The starting design was an 87-residue minibinder that lay against an ester cyclase from Alphaproteobacteria, mainly through its second helix. The target sequence may represent a single domain of that protein.

Target sequence: MASFHDIATRWLDLWNGDTTALDAIVAESVITHAVLIGQVTEEPMIGRDALGSWIAQMQAAMPALRFSVEVGPLIDGDLIALRWRVQGEHGAARVSFTGTDMLRVAGERIVEYWVNSDTSLMMAQMQAASPPS

Starting design: GPGEVAEAFDRAIDAVREIARSAEANDRYRIVLEADEYRYEIRLDADDDGRISPEAVDRALLFLEFLKFKTAPNAEPPRLRVERSRR

The two are predicted to dock like this:
């Protein structure tokens, strides 16, 4: 019923604040591979509730940020890959940086998610006098 | 306990807000969050009227909120230092 293109669209909607997408497109047992600062081992985040909480933390902290697709979605077999950009303003500050998501789909739901974001670019923008426009 | 990382970032956020309210003319602040594996530094400078630009304050707050989001909750909690000087 949901195509891979539909899932990719709903995935961006989720990160942009449509919380109804979480239960619609993410499996309860989803495994999330995110690289976090200060992590000495690569431990995945297990489960839909954990992923949903992580997304909600970002949305609560930085509600004006918006995600868009720069490249893709690329679809091959059971995988969706896309490059996103997040940008927006937080008060008088502005941010813009990119990342790449890879999503494995089974049963019309995301069962595994890998994310790499350009954290170095984000940090450079936030420590500089002005971020690049 | 779990949440010590987030609490350290929250203390830094509170410090930024207090500095913005209370800075005096030509104050210079360094806010440092430091652990063995990571270190962050924020600088806030007040002008001749004791004001820190809203952009600088909001950039610092955005930086700390994003780092709280991206720092592993089981990482070593950072130690917070706030250093004030004047020019």
């Amino acid at each position: 019923m949901a195509s891979f293109h539909d899932i990719a669209t709903r995935w961006l909607d989720l990160w942009n604040g449509d919380t109804t997408a979480l239960d619609a497109i993410v499996a309860e047992s989803v495994i999330t591979h995110a690289v976090l600062i200060g992590q000495v081992t690569e431990e995945p985040m297990i489960g839909r509730d954990a992923l949903g909480s992580w997304i909600a933390q970002m949305q609560a902290a930085m509600p004006a940020l918006r995600f868009s697709v720069e490249v893709g979605p690329l679809i091959d077999g059971d995988l969706i890959a896309l490059r996103w950009r997040v940008q927006g303003e937080h008060g008088a500050a502005r941010v813009s940086f990119t990342g790449t998501d890879m999503l494995r789909v089974a049963g019309e739901r995301i069962v595994e998610y890998w994310v790499n974001s350009d954290t170095s670019l984000m940090m450079a923008q936030m420590q500089a006098a002005s971020p690049p426009s | 306990g779990p949440g010590e990382v987030a609490e350290a970032f929250d203390r830094a956020i509170d410090a930024v807000r207090e500095i913005a309210r209370s800075a005096e003319a030509n104050d210079r602040y360094r806010i440092v969050l430091e652990a063995d594996e990571y270190r962050y530094e924020i600088r806030l400078d007040a002008d001749d009227d004791g004001r820190i630009s809203p952009e600088a304050v909001d950039r610092a707050l955005l930086f700390l909120e994003f780092l709280k989001f991206k720092t592993a909750p089981n990482a070593e909690p950072p130690r917070l230092r706030v250093e004030r000087s004047r020019r």

Along that helix, binder Leu62, Phe63 and Phe66 covered a largely nonpolar target surface that included Met62, Val95, Phe97, Met122, Met123 and Met126. Binder Phe69 sat against target Trp15, Trp54, Met58 and Met62. At the edges, binder Asp58 hydrogen-bonded to the backbone of target Ala92, while Lys70 and Ala72 made backbone hydrogen bonds with target Ile37, in a loop also touched by the binder's second strand.

All structures and binding effects described here were calculated, and only experiments could confirm them. Each variant was made from, and compared with, the working design, meaning the best one up to that point.

## Variant 1: positions 63 and 69

With F63W and F69Q, predicted binding was reduced. Gln69 still reached target Trp54 and Met58 but lost Trp15 and Met62. Trp63 gave up target Met123 and gained Val95, Met122 and Gln125. A polar amide seemed a poor replacement for a phenyl ring among tryptophans and methionines, although either substitution could have been responsible.

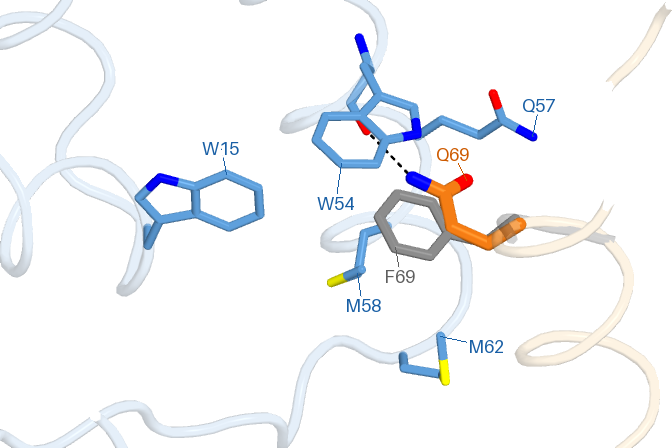
F69Q beside target Trp15, Trp54 and Met58, with the old side chain in gray, the new one in orange and target residues in blue. Throughout, dashed lines are the polar contacts of just the one model drawn; some don't hold up in repeat predictions, and the text doesn't count them.

## Variant 2: positions 70 and 74

K70F with N74D was computed to be favorable, and the pair entered the working design. Phe70 kept the backbone bond to target Ile37 and added packing against Phe97, Ser117, Thr119 and Met122, which the lysine had not supplied. In the following loop, Asp74 hydrogen-bonded to the backbone of target Val40 and Thr41, where the asparagine had lacked a stable contact. Both the added nonpolar burial and the new bonds may have helped.

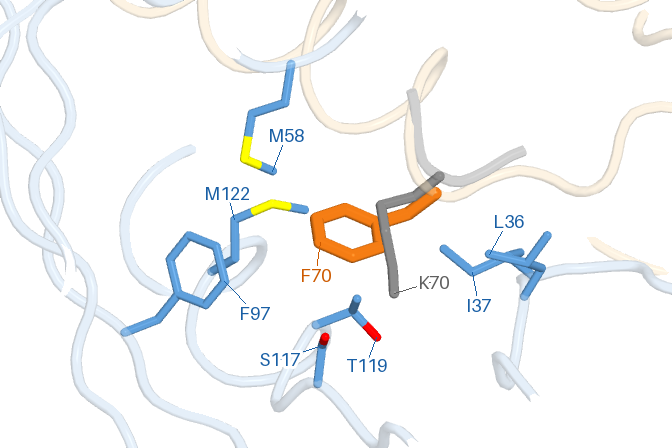
K70F with target Ile37, Phe97, Ser117, Thr119 and Met122.

## Variant 3: position 69

The calculation disfavored F69A. Alanine made a backbone hydrogen bond to target Trp54 and still touched Met58, but the ring's packing against Trp15 and Trp54 was gone. As a lone substitution, it suggested that this pocket needed filling by more than a methyl group.

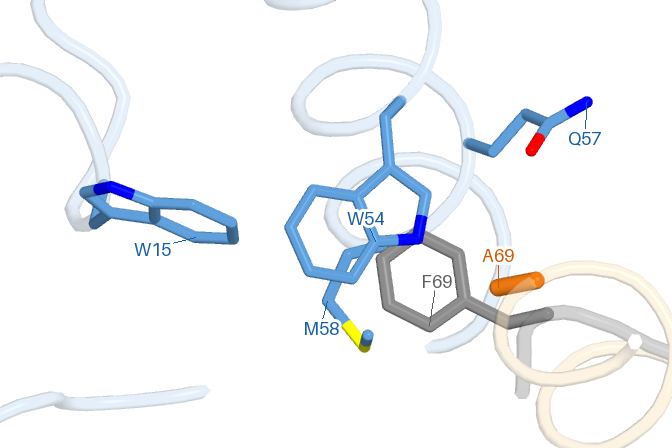
F69A with target Trp15, Trp54, Gln57 and Met58.

## Variant 4: positions 62 and 69

The variant carrying L62N and F69W was predicted to bind much more weakly. Binder Leu62 had touched target Met62, His90, Val95 and Met126, whereas asparagine retained only His90. Trp69 kept the phenylalanine's partners and added target Gln57 and Met62, though neighboring Phe70 lost target Phe97. Placing a polar group in leucine's nonpolar site was a likely cost, but crowding by the larger indole could not be excluded.

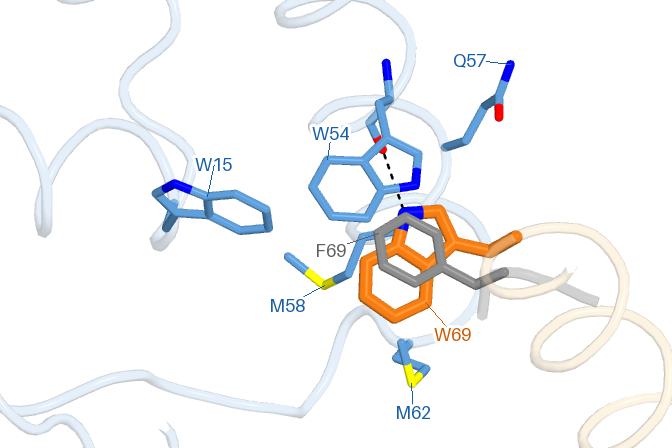
F69W with target Trp15, Trp54, Gln57, Met58 and Met62.

## Variant 5: positions 40 and 43

Predicted binding improved with Y40F and R43W, both on the second strand, and both were kept. Phe40 contacted target Ile37 and Met123 just as the tyrosine had, so removing the hydroxyl may simply have suited those nonpolar neighbors. Trp43 packed against target Pro131, whereas the arginine had found no lasting partner. Aromatic faces often pair well with proline rings, though the two contributions were not separated here.

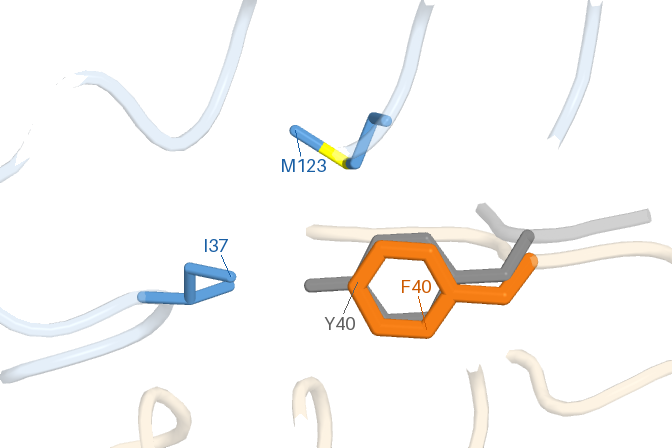
Y40F with target Ile37 and Met123.

## Variant 6: positions 69 and 70

Combining F69M and F70Q was computed to be unfavorable. Met69 touched target Trp54, Gln57 and Met58 but missed Trp15. Gln70 preserved the backbone bond to target Ile37 while losing the packing against Phe97, Ser117 and Thr119. Removing two adjacent rings probably left this end of the helix less snugly seated.

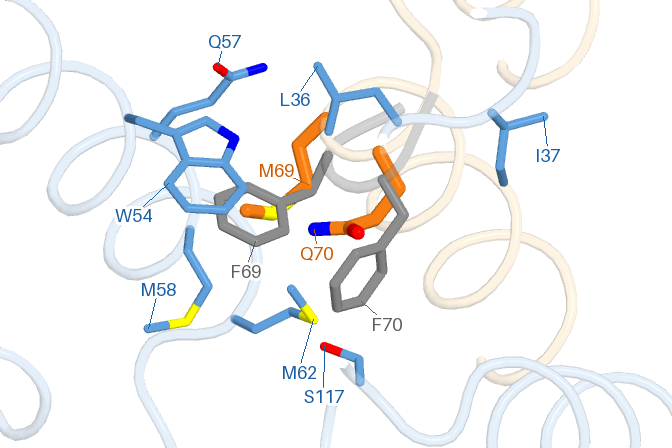
F70Q and F69M with target Ile37, Trp54, Met58 and Ser117.

## Variant 7: positions 69 and 75

F69H together with A75R reduced predicted binding. His69 retained target Trp15, Trp54 and Met58, and Arg75 replaced alanine's packing on target Gly38 with a hydrogen bond to its backbone. Elsewhere, binder Leu67 and Ala72 lost target Met123 and Leu36, respectively. The contacts offered no clear explanation, although burying a polar imidazole could have been costly.

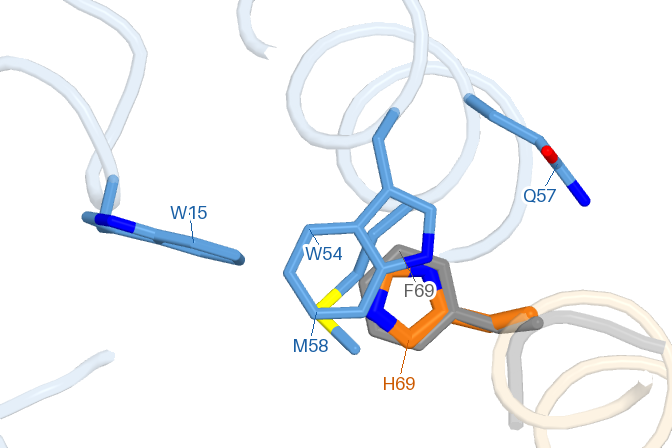
F69H with target Trp15, Trp54, Gln57 and Met58.

## Variant 8: positions 43 and 69

Weaker binding was predicted for W43Y with F69M. Tyr43 did not maintain the tryptophan's contact with target Pro131. Met69 lay against target Gln57 and Met58 and bonded to Trp54 through the backbone, but packed on neither tryptophan. Either loss could have mattered, and the flexible methionine appeared not to reproduce a flat ring's fit.

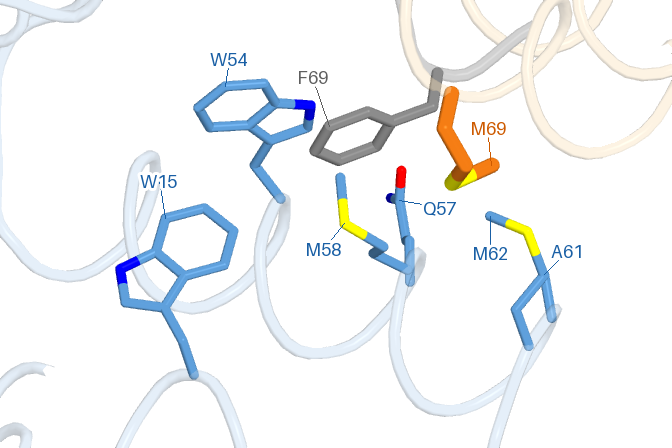
F69M with target Trp15, Trp54, Gln57 and Met58.

## Variant 9: positions 59 and 62

The calculation strongly disfavored R59Y with L62E. Tyr59 traded the arginine's contact with target Ala129 for Ser130 and Pro131, and hydrogen-bonded to the backbone of Met126. Glu62, like asparagine earlier, kept only target His90. A carboxylate is costly to bury near methionine and valine, making it the likelier cause, though it was not tested alone.

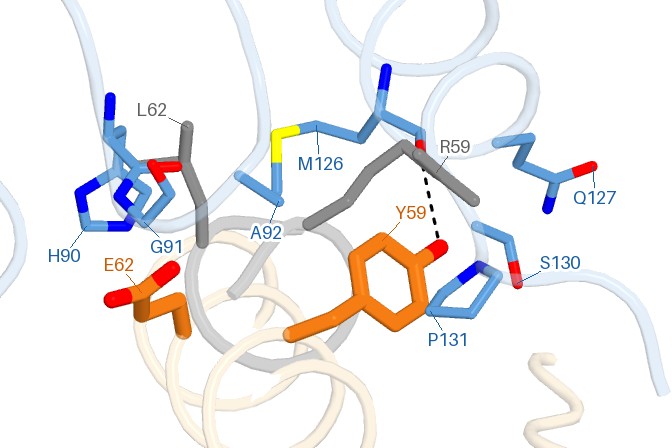
R59Y and L62E with target His90, Met126, Ser130 and Pro131.

## Variant 10: position 63

F63Y improved predicted binding and joined the working design. The ring stayed against target Met122, Met123 and Met126, while the tyrosine gained packing and a hydrogen bond with Gln127. The site apparently suited an aromatic ring with a polar tip that could reach a partner at the patch's rim.

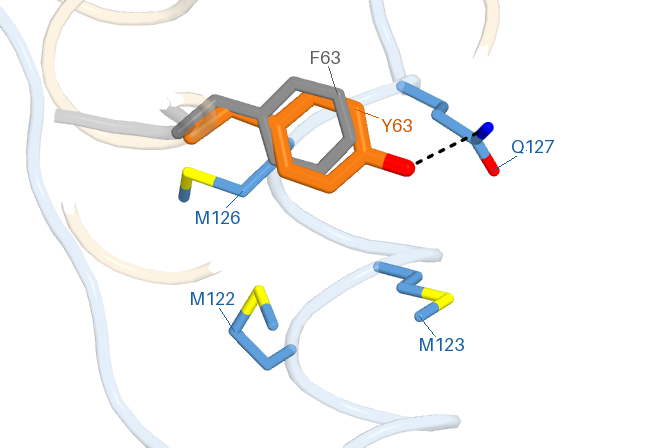
F63Y with target Met122, Met123, Met126 and Gln127.

## Variant 11: positions 62 and 63

The pair L62F and Y63D was computed to be unfavorable. Phe62 held target Met62, His90 and Val95 but lost Met126. Asp63 touched only Met126, giving up Met122, Met123 and the bond to Gln127. A short, charged side chain was probably ill suited to these methionines, so the result said little about Phe62 itself.

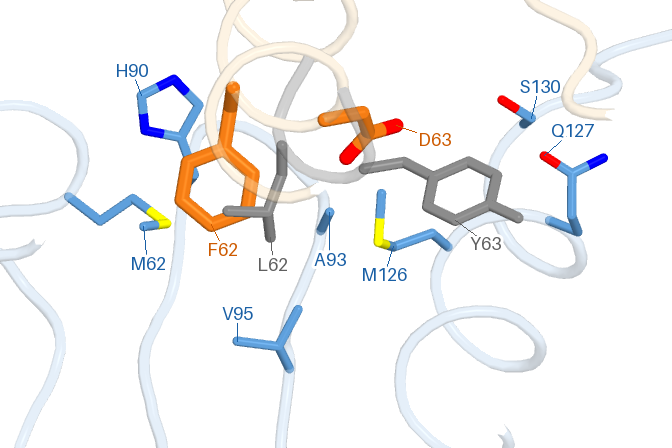
L62F and Y63D with target Met62, His90, Val95, Met126 and Gln127.

## Variant 12: positions 62 and 74

Predicted binding fell sharply with L62Y and D74S. The calculation could not place this variant reliably, so its contacts were unknown. Tyrosine may have been too bulky or polar for leucine's site among target Met62, His90, Val95 and Met126, but losing Asp74, which had touched target Val40, could also have contributed.

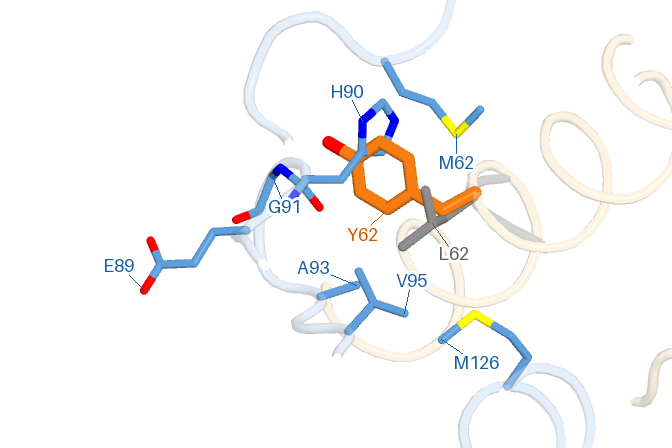
L62Y laid onto the earlier design's pose, with target Met62, His90, Val95 and Met126.

## Variant 13: positions 54 and 66

With P54L and F66L, the binder was predicted to bind more tightly, and both substitutions were carried forward. Leu54 packed against target Ala92, which the proline had only grazed. Leu66 kept target Met62, Val95, Phe97 and Met122, losing just Leu65, so a ring appeared unnecessary there. The gain could have come from the firmer edge contact, an easier fit at position 66, or both.

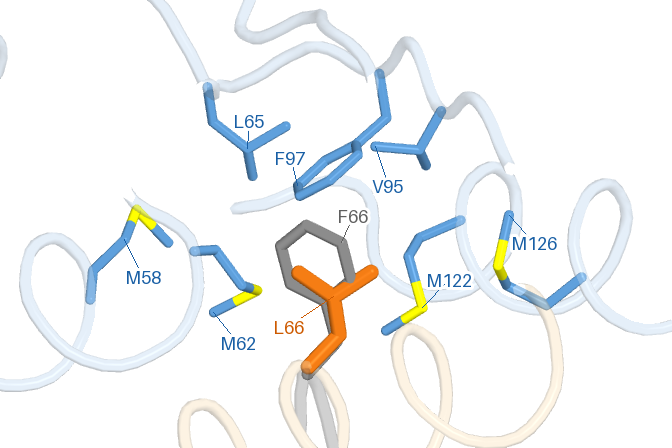
F66L with target Met62, Leu65, Val95, Phe97 and Met122.

## Variant 14: positions 38 and 45

Y38T and D45H left predicted binding essentially unchanged and were not adopted. The tyrosine had covered target Ile37 and Gly38, while threonine only brushed Ile37. His45 reached target Pro132, where the aspartate had made no consistent contact. These peripheral changes were perhaps both minor, or else offset each other.

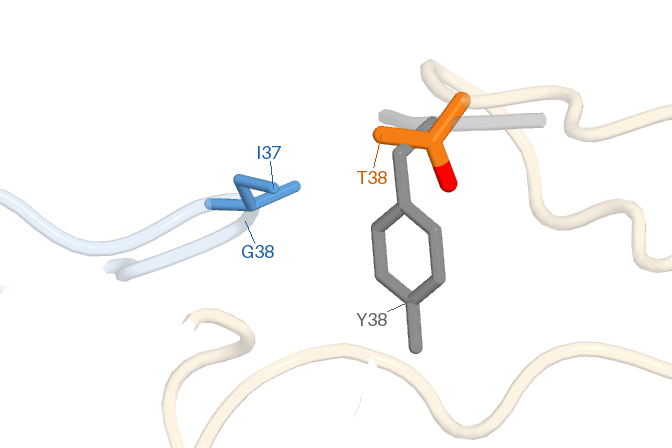
Y38T with target Ile37 and Gly38.

## Variant 15: positions 40 and 59

Predicted binding was about the same with F40V and R59W, so the working design stood. Val40 lost the ring's contacts with target Ile37 and Met123. Trp59 extended the arginine's contact with target Met126 to Ala129, Ser130 and Pro131, and hydrogen-bonded to the Met126 backbone. Binder Leu54 and Glu55 meanwhile lost target Ala92. Gains and losses may have balanced.

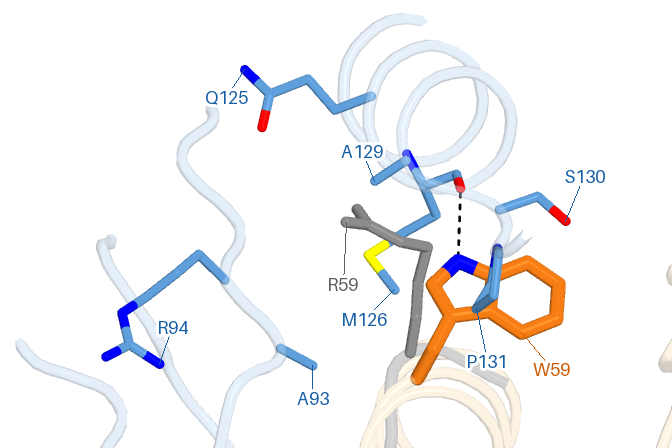
R59W with target Met126, Ala129, Ser130 and Pro131.

## Variant 16: position 43

On its own, W43D reduced predicted binding. Aspartate lost the contact with target Pro131, and nearby binder Phe40 shifted from target Ile37 and Met123 to Met126. This supported a role for the broad indole, both in covering the proline and perhaps in steadying the strand's position.

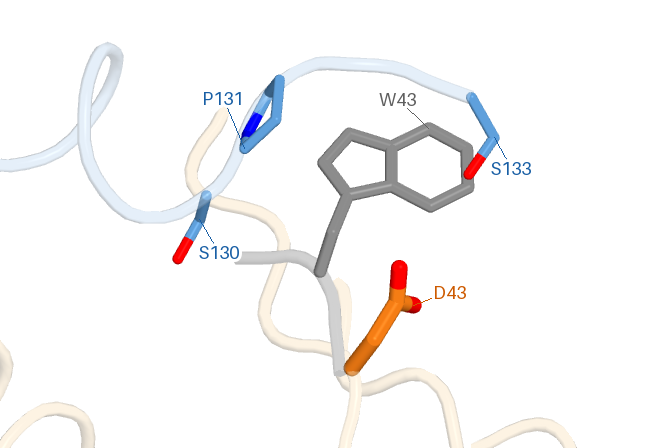
W43D with target Ser130, Pro131 and Ser133.

## Variant 17: position 65

E65A made no appreciable difference to predicted binding and was not retained. Alanine kept the glutamate's contact with target Met62 and lost Ala61, suggesting that the charge and length contributed little at this helix position.

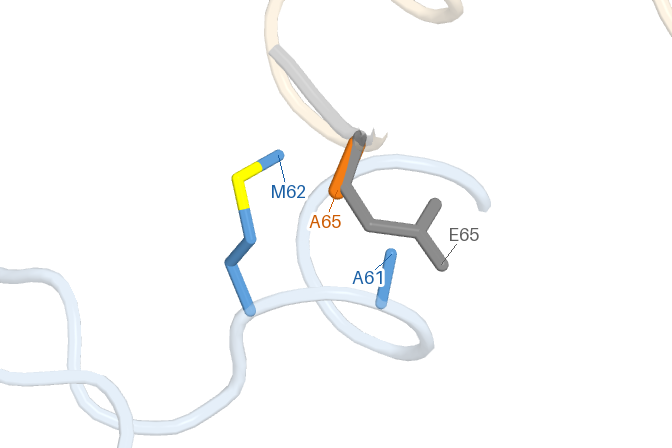
E65A with target Ala61 and Met62.

## The final design

The best design overall was variant 13, which carried Y40F, R43W, P54L, F63Y, F66L, K70F and N74D. It was predicted to bind far more tightly than the starting design, and its interface was modelled with confidence.

Final sequence: GPGEVAEAFDRAIDAVREIARSAEANDRYRIVLEADEYRFEIWLDADDDGRISLEAVDRALLYLELLKFFTAPDAEPPRLRVERSRR

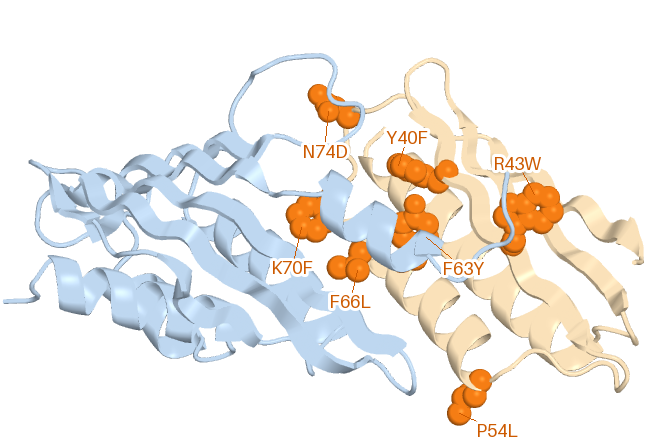
The final complex, with the target in pale blue, the binder in pale orange and side chains that differ from the start as orange spheres.

## What the target wants

The predictions favored a hydrophobic helix face built on binder positions 62, 63, 66, 69 and 70. Leucine was preferred at 62, against target Met62, His90, Val95 and Met126, although every alternative came with a second substitution. Tyrosine at 63 covered the target's methionines and bonded to Gln127, and leucine sufficed at 66. Phenylalanine was favored at 69, beside target Trp15 and Trp54, and at 70, beside Phe97.

Around that core, the calculations favored Trp43 on target Pro131. Phe40, Leu54 and Asp74 arrived in favorable pairs without individual proof, and Asp74's contacts did not persist in the final model. Backbone bonds from binder 70 and 72 to target Ile37, and the bond from Asp58 to target Ala92, remained from the start. Position 65 tolerated alanine, and 38, 45 and 59 appeared adaptable in paired tests.

The predictions argued against polar or charged residues at binder 62, against replacing Phe69, and against trading the rings at 43, 63 or 70 for small or polar side chains.